# Minibinder substitutions against a universal stress protein

The target is a universal stress protein from Pseudomonadota, possibly one domain of it.

Target sequence: MYKHILLSTDGSEVAQKGIEQGLLLAQGLGAKVTIITVTEKLHTYAGPAGGAGWVPAPDEMAEYEAGRKKAAEKVIVDAKEAADRLGIQAQTLHIPDALPAETIVATAQERGCDLIAMSSHGRRGLDRLLLGSQTSEVLAHSPVAVLVVR

Starting binder sequence: RRRRRRRARRRPTDRRVPVRVAGQVVTVIFDPEFPDEVTVELPGGELEMFMDDPQGAEALAVLLLLAELVFQQ

Structure prediction before any mutation:
């Protein structure tokens, strides 16, 4: 039976169901819980017209990064509160500037997790029949079982 | 093991089996051709397990436990 569950979330409403059901399972099994959120590096690119593209000024970049950091902190606080309501002492991680699926898989191995739990899709998906790109990538590479909550 | 098949839609070869959990009926969905996957369909959503070991009895037991815990909320 599973002893240490890694719960992955991007803070979306869809991900919240995955957190809540993953925590409920952990409570039922007496498993340890680690909760992770990974934020990607902000990337600039050439614009649609193929010109020089968008290159933010240094203060615009700082504002974007501060906002993304604050959002990630809220994600972690909300997830910790959910764990606390079930009496679970969860460890929490925010990993900035990283590839989410690769980082989720690596973290499961580093922390000795034997189950990864996550939602079927993230912030923009409302189609319950599809898997999000991060969830699909985790399934492709995970060395441990994966619970997908829809 | 090198590459797991992702479920975008229900396959025509899926088997569906009703199971009673905590006084309610859930549907277990599996495909013998993909033994490393098992799904439990609930009134409010689905729980799907993907595992390295195709001996899926533990995975199903875990999904049914979770379904029971959900119904007890």
């Amino acid at each position: 039976m599973y002893k240490h569950i890694l719960l992955s979330t991007d803070g979306s409403e869809v991900a919240q169901k995955g957190i809540e059901q993953g925590l409920l399972l952990a409570q039922g099994l007496g498993a340890k819980v680690t909760i992770i959120t990974v934020t990607e590096k902000l990337h600039t690119y050439a614009g649609p017209a193929g010109g020089a593209g968008w290159v933010p000024a240094p203060d615009e970049m700082a504002e974007y990064e501060a906002g993304r950091k604050k959002a990630a902190e809220k994600v972690i606080v909300d997830a910790k509160e959910a764990a606390d309501r079930l009496g679970i002492q969860a460890q929490t991680l925010h990993i900035p500037d990283a590839l989410p699926a690769e980082t989720i898989v690596a973290t499961a191995q580093e922390r000795g997790c034997d189950l990864i739990a996550m939602s079927s899709h993230g912030r923009r998906g409302l189609d319950r029949l599809l898997l999000g790109s991060q969830t699909s990538e985790v399934l492709a590479h995970s060395p441990v079982a994966v619970l997908v909550v829809r | 093991r090198r590459r797991r098949r992702r479920r975008a839609r229900r396959r025509p070869t899926d088997r569906r089996v009703p199971v009673r959990v905590a006084g309610q009926v859930v549907t277990v969905i599996f495909d013998p051709e993909f033994p490393d996957e098992v799904t439990v369909e609930l009134p409010g959503g689905e729980l799907e397990m993907f595992m390295d070991d195709p001996q899926g009895a533990e995975a199903l037991a875990v999904l049914l436990l979770l379904a029971e815990l959900v119904f007890q909320q």

All structures and effects on binding here are computed predictions, not measurements.

## M49L, L66F, Q73N

Q: Do these binder substitutions improve complementarity with the target?

A: No, predicted binding worsens greatly, so the starting design remains the parent, the best design so far. Binder Met49, on strand 4, packs against target Tyr2, Leu115 and Leu147; leucine keeps only Leu147. Helical Phe66 reaches all three but gives up target Gln21 and Leu24, and terminal Asn73 only grazes Leu24. The bulky ring may not compensate for lost packing.

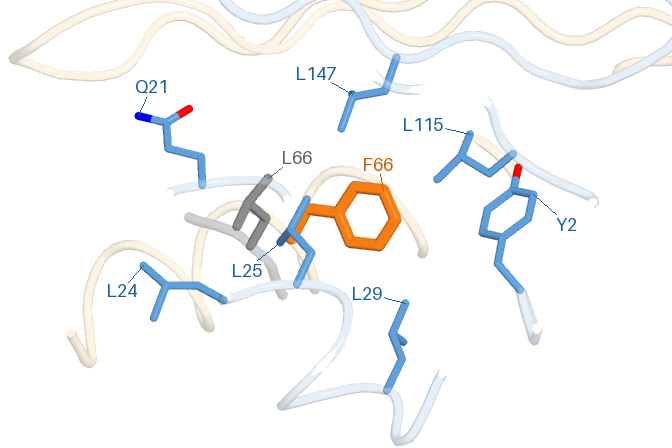
L66F near target Tyr2, Leu25, Leu115 and Leu147, with the old side chain gray, the new one orange and target residues blue. These views use one predicted model apiece and draw its polar contacts as dashes; a bond that most other predictions lack is treated as absent in the text.

## R2P, R3W, E48R

Q: Do these render the binder less effective?

A: No, it is predicted to be more effective, and this variant becomes the parent. On strand 4, Arg48 keeps the backbone hydrogen bond to target Val148 and trades a salt bridge with target Arg150 for a hydrogen bond to the target's Arg128 backbone. That bond may outweigh the like charges. Loop residues Pro2 and Trp3 make no steady contact, though their contribution cannot be excluded.

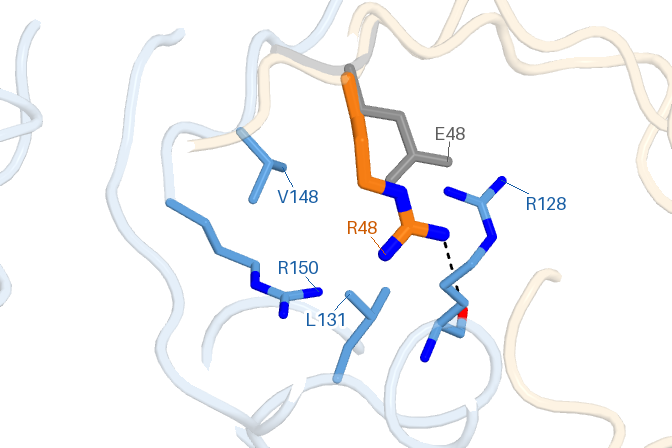
E48R beside target Arg128, Val148 and Arg150.

## R9F, E46L, L69M

Q: Do these reduce the binder's hold on the target?

A: Yes, the predicted hold is much reduced, and the pose is different. Binder Glu46 forms a backbone hydrogen bond and a salt bridge with target Arg150; uncharged Leu46 sits against target Leu129 and Val148 instead. Phe9 finds target Leu131 and Leu139, while Met69 moves from target Leu24 to Leu25. Losing the charge pair may displace the strand.

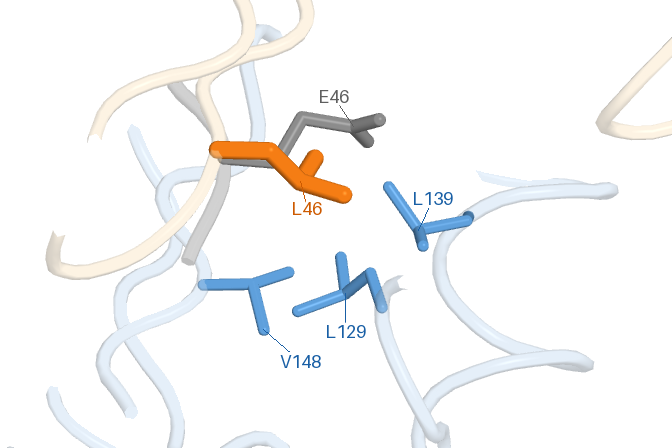
E46L near target Leu129, Leu139 and Val148, with the parent overlaid on the new pose.

## L42Y, L63V, Q73L

Q: Is their effect on affinity positive, negative or null?

A: Strongly negative, in the prediction. Tyr42 on strand 3 gains a hydrogen bond to target Gln21, and Leu73 packs against target Gln21 and Leu24. However, Val63 loses a faint touch on target Leu147, the pose shifts, and binder Val62 and Leu66 lose contacts. The new interactions may come at the expense of the helix's fit.

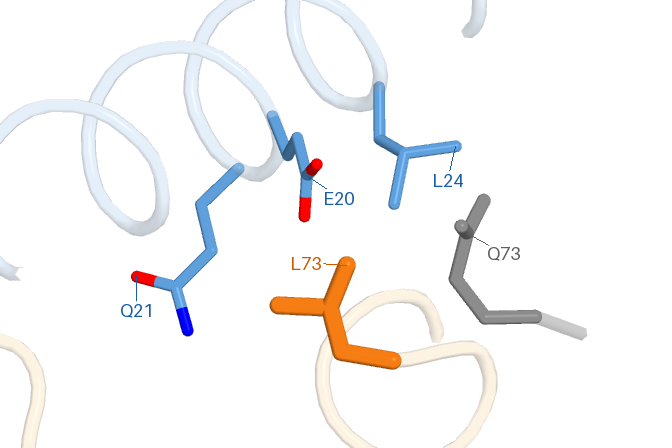
Q73L near target Glu20, Gln21 and Leu24, with the parent overlaid on the new pose.

## T39I, E46G, M51V

Q: Does this set improve the fit?

A: No, modelled binding is far worse. Gly46 loses every contact with target Arg150, the shorter Val51 leaves target Ala145, and Ile39 only brushes target Arg124. The pose shifts, and binder Leu47 and Met49 lose their packing, suggesting that strand 4 needs support at its ends.

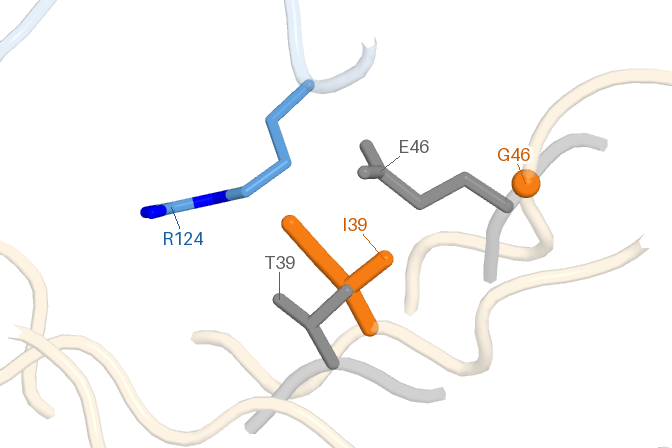
E46G and T39I with target Arg124, the parent overlaid on the new pose.

## R4K, E46M, F50L

Q: Is the binder less effective with these?

A: Yes, far less in the prediction, which cannot place it reliably. In the parent, Arg4 rests on target Ala140, Glu46 pairs with target Arg150, and Phe50 covers target Leu139 and Val148. Removing both the charge and the ring plausibly loosens strand 4.

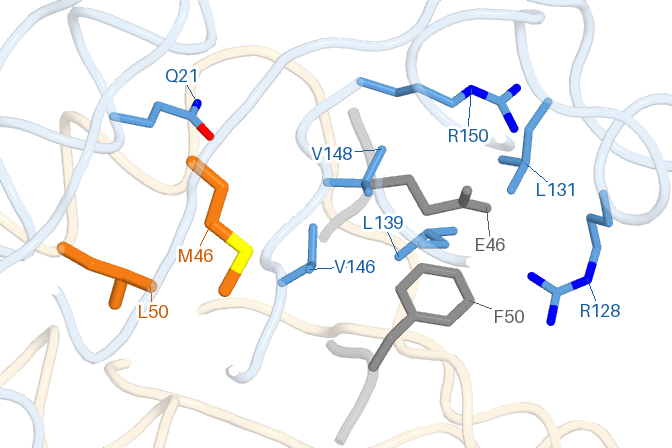
F50L and E46M overlaid on the parent's pose, near target Leu139, Val148 and Arg150.

## G44L, A61L, Q73N

Q: Do these loosen the binder's grip?

A: Yes, the expected grip is much weaker, with no dependable pose. The parent's Gly44 makes a backbone hydrogen bond to target Lys17, and leucine may not suit that loop's geometry. Leu61 adds bulk where alanine grazes target Met1, and Asn73 shortens a side chain resting on target Leu24.

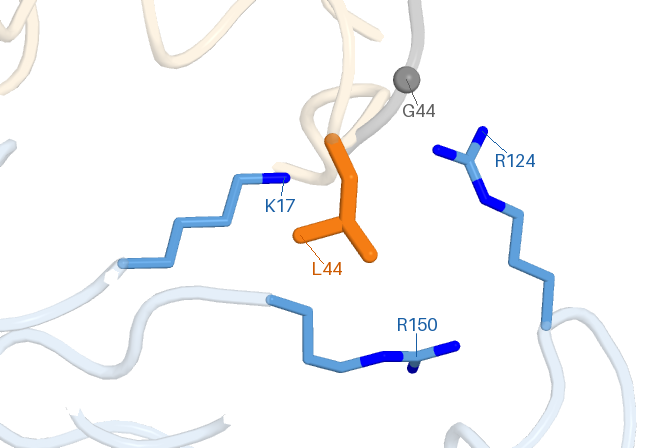
G44L overlaid on the parent's pose, near target Lys17, Arg124 and Arg150.

## M51Y, E58W, L66V

Q: Do these raise affinity, lower it or leave it unchanged?

A: They lower predicted affinity sharply. Tyr51 scarcely reaches target Ala145, where methionine packs, and Trp58 simply retains the contact with target Met1. The smaller Val66 keeps target Leu25 but loses Gln21. Binder Glu46 also loses its salt bridge, so several losses may add up.

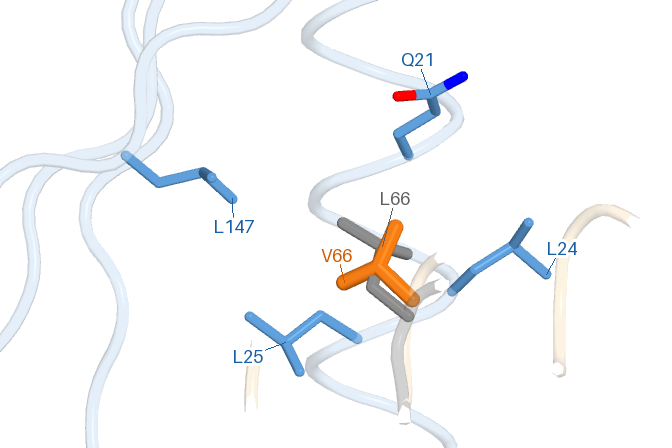
L66V near target Gln21, Leu24, Leu25 and Leu147.

## M49R, F50M, E58D

Q: Does complementarity improve with these?

A: No, predicted binding worsens greatly, and the binder's placement is uncertain. Arg49 brings a charge where methionine lies against hydrophobic target Leu115 and Leu147, a likely mismatch. Met50 removes the ring over target Leu139 and Val148, and Asp58 shortens the side chain beside target Met1.

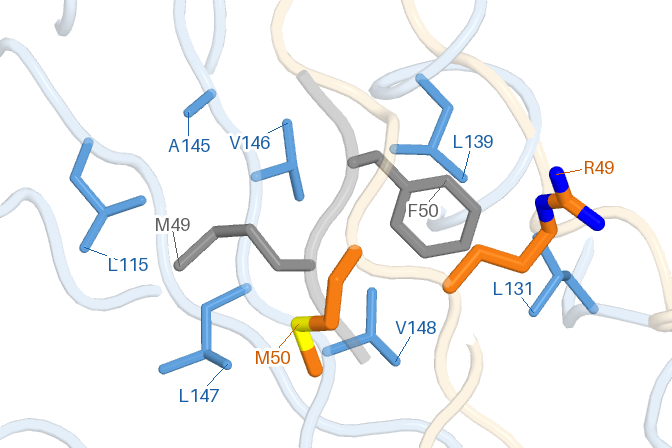
F50M and M49R overlaid on the parent's pose, near target Leu115, Leu139, Leu147 and Val148.

## L47F, R48E, F50Y

Q: Do these make the binder less effective?

A: Yes, computed binding is far weaker. Phe47 keeps target Val149 and adds Gln21, which binder Leu66 and Val70 relinquish, while Tyr50 preserves phenylalanine's contacts. Glu48 regains the salt bridge to target Arg150 but loses the bond to target Arg128, and the pose shifts. An extra salt bridge does not guarantee a predicted gain.

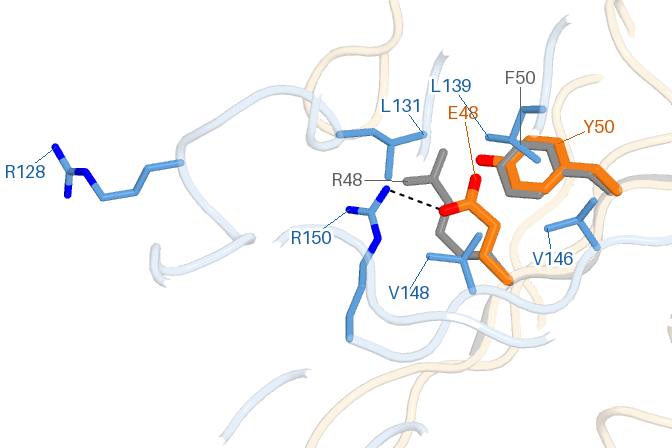
R48E and F50Y near target Arg128, Leu139, Val148 and Arg150.

## L47F, F50Y, P54D

Q: Is the binder's hold reduced by these?

A: No, the predicted hold becomes firmer, and this variant is the new parent. Phe47 again spans target Gln21 and Val149, and Tyr50 covers target Leu139 and Val148. Binder Arg9 gains target Leu129, and binder Met49 regains target Tyr2. This variant differs from the previous one only at positions 48 and 54. Since Asp54, in a loop, has no steady contact, keeping Arg48 is the likelier explanation, though an indirect effect of Asp54 is possible.

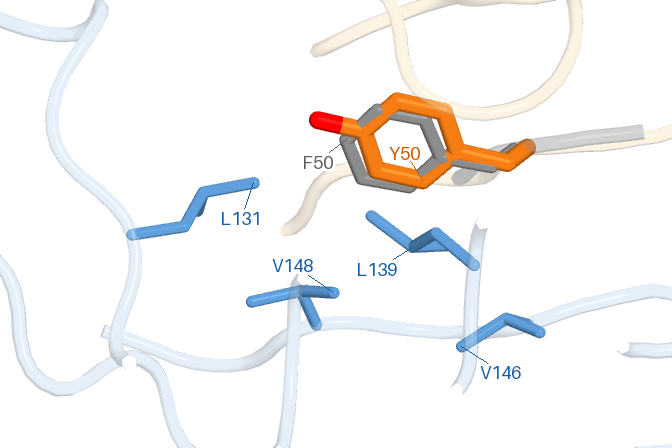
F50Y near target Leu131, Leu139, Val146 and Val148.

## E46G, Y50I, V62I

Q: Is the effect on affinity positive, negative or null?

A: The predicted effect is strongly negative. Gly46 and Ile50 keep their backbone hydrogen bonds to target Arg150 and Val146, but lose the salt bridge and the packing on target Val148, respectively. Helical Ile62 exchanges target Met1 for Leu29. Backbone pairing alone seems insufficient.

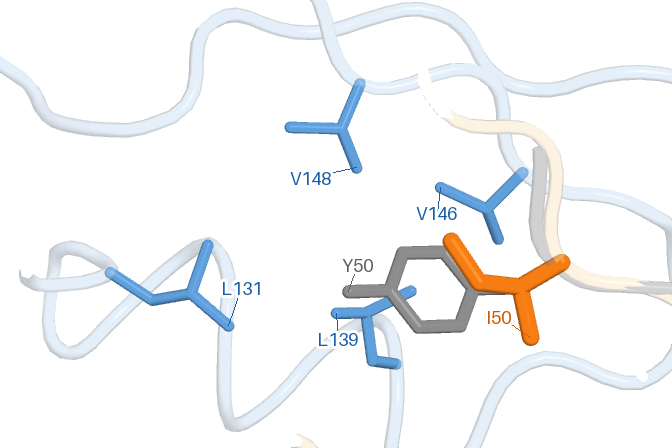
Y50I near target Leu131, Leu139, Val146 and Val148.

## P2I, R48F, M49Y

Q: Do these improve the match between the surfaces?

A: No, modelled binding worsens greatly. Phe48 packs on target Val149 and Tyr49 on target Leu139 and Val148, taking over partners of binder residues 47 and 50. The strand appears to slip out of register, and binder Glu46 loses its salt bridge. Ile2 also lacks proline's contact with target Ala140.

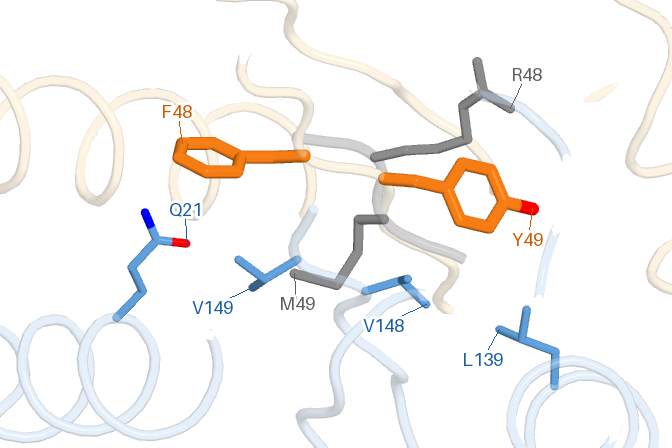
M49Y and R48F near target Leu139, Val148 and Val149, with the parent overlaid on the new pose.

## E46Y, R48W, L63W

Q: Does this trio render the binder less effective?

A: Yes, it is predicted to be far less effective, and no trustworthy pose emerges. Rings replace the charged side chains that bond to target Arg150 and Arg128, while Trp63 enlarges a helix residue that just touches target Leu147. Lost polar contacts and crowding are both plausible causes.

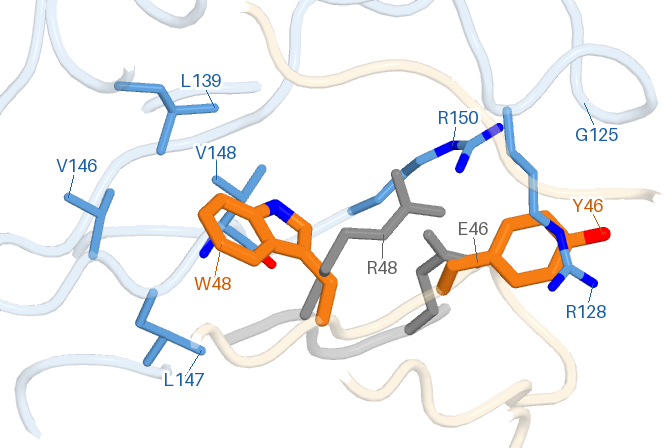
R48W and E46Y overlaid on the parent's pose, near target Arg128, Val148 and Arg150.

## P2G, R5N, E41K

Q: Do these weaken the binder's hold?

A: No, the predicted hold is about the same, and the parent stays. Gly2 loses target Ala140, and Asn5 loses glancing contacts with target Leu139, Ser142 and Val144. Position 41 has no steady contact before or after. These N-terminal contacts appear dispensable.

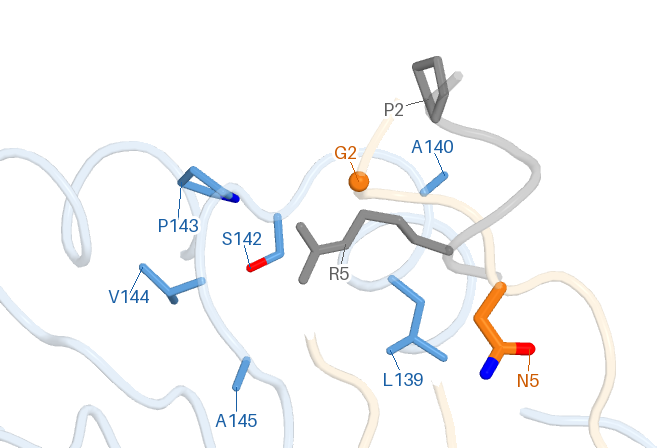
R5N and P2G near target Leu139, Ala140, Ser142 and Val144.

## R9H, L65T, L66I

Q: Which way, if any, does affinity move?

A: Predicted affinity falls. Small, polar Thr65 loses leucine's packing on target Leu29, and His9 leaves target Leu129. Ile66 keeps target Leu25 and adds Gln21, but binder Leu69 loses target Leu24. Thinner hydrophobic packing along the helix is a likely cause.

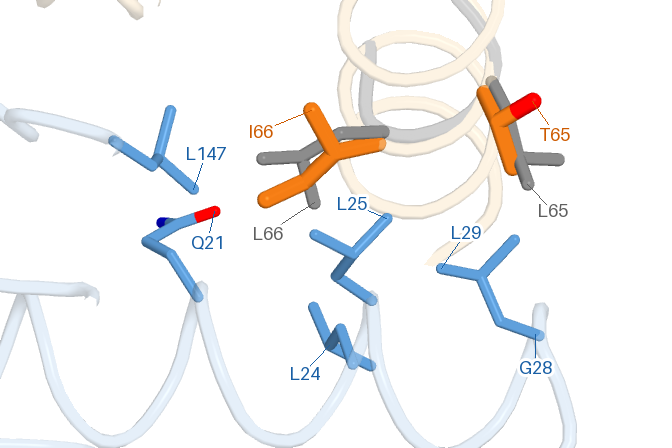
L66I and L65T near target Gln21, Leu24, Leu25 and Leu29.

## P2E, R9G, R48K

Q: Is complementarity better with these?

A: No, predicted binding is essentially unchanged, so the parent is kept. Glu2 and Gly9 give up target Ala140 and Leu129. Lys48 keeps the backbone bond to target Val148 but not the bond to Arg128. That bond therefore seems inessential, and a long, positive side chain may be what suits position 48, for reasons the contacts leave unclear.

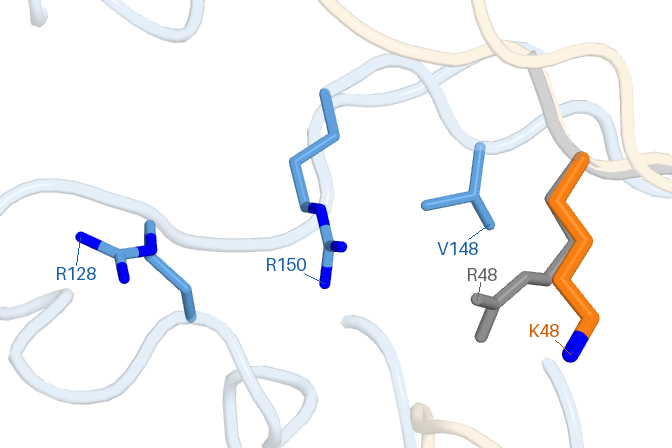
R48K beside target Arg128, Val148 and Arg150.

## A8W, R48Y, L66N

Q: Is the binder less effective after these?

A: Yes, much less by prediction, with no reliable placement. Trp8 adds bulk where alanine meets target Leu129, Tyr48 replaces the positive side chain beside target Arg128, and Asn66 puts a polar amide where leucine packs on target Leu25. Any of the three could contribute.

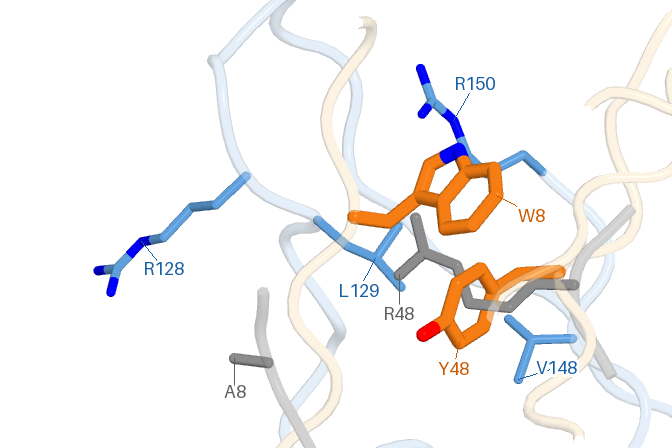
R48Y and A8W overlaid on the parent's pose, near target Arg128, Leu129, Val148 and Arg150.

## What this target wants from a binder

The best design carries R2P, R3W, L47F, E48R, F50Y and P54D. It has a confidently modelled interface and is predicted to bind better than the start.

Final binder sequence: RPWRRRRARRRPTDRRVPVRVAGQVVTVIFDPEFPDEVTVELPGGEFRMYMDDDQGAEALAVLLLLAELVFQQ

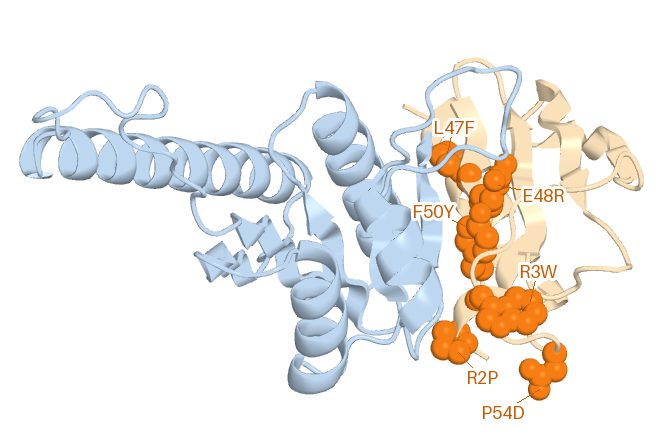
The whole final complex, with the target pale blue, the binder pale orange and the substituted side chains as orange spheres.

Every variant combines three substitutions, so single-position preferences are inferences. The predictions favor a binder strand whose residues 46, 48 and 50 pair through the backbone with target Arg150, Val148 and Val146. On that strand, they favor Glu46 for its salt bridge, leucine or phenylalanine at 47 against target Val149, and arginine or lysine at 48. They also favor Met49 against target Tyr2, Leu115 and Leu147, and an aromatic ring at 50 over target Leu139 and Val148.

Beside the strand, the predictions favor keeping binder Gly44 and a hydrophobic helix face of Val62, Leu65, Leu66 and Leu69 against target Met1, Tyr2, Leu24, Leu25 and Leu29. Binder positions 2, 5, 9 and 41 appear more tolerant. The changes to avoid, by these predictions, are replacing Glu46 or Met49, putting a ring at 48, removing the ring at 50, and making the helix face smaller or more polar.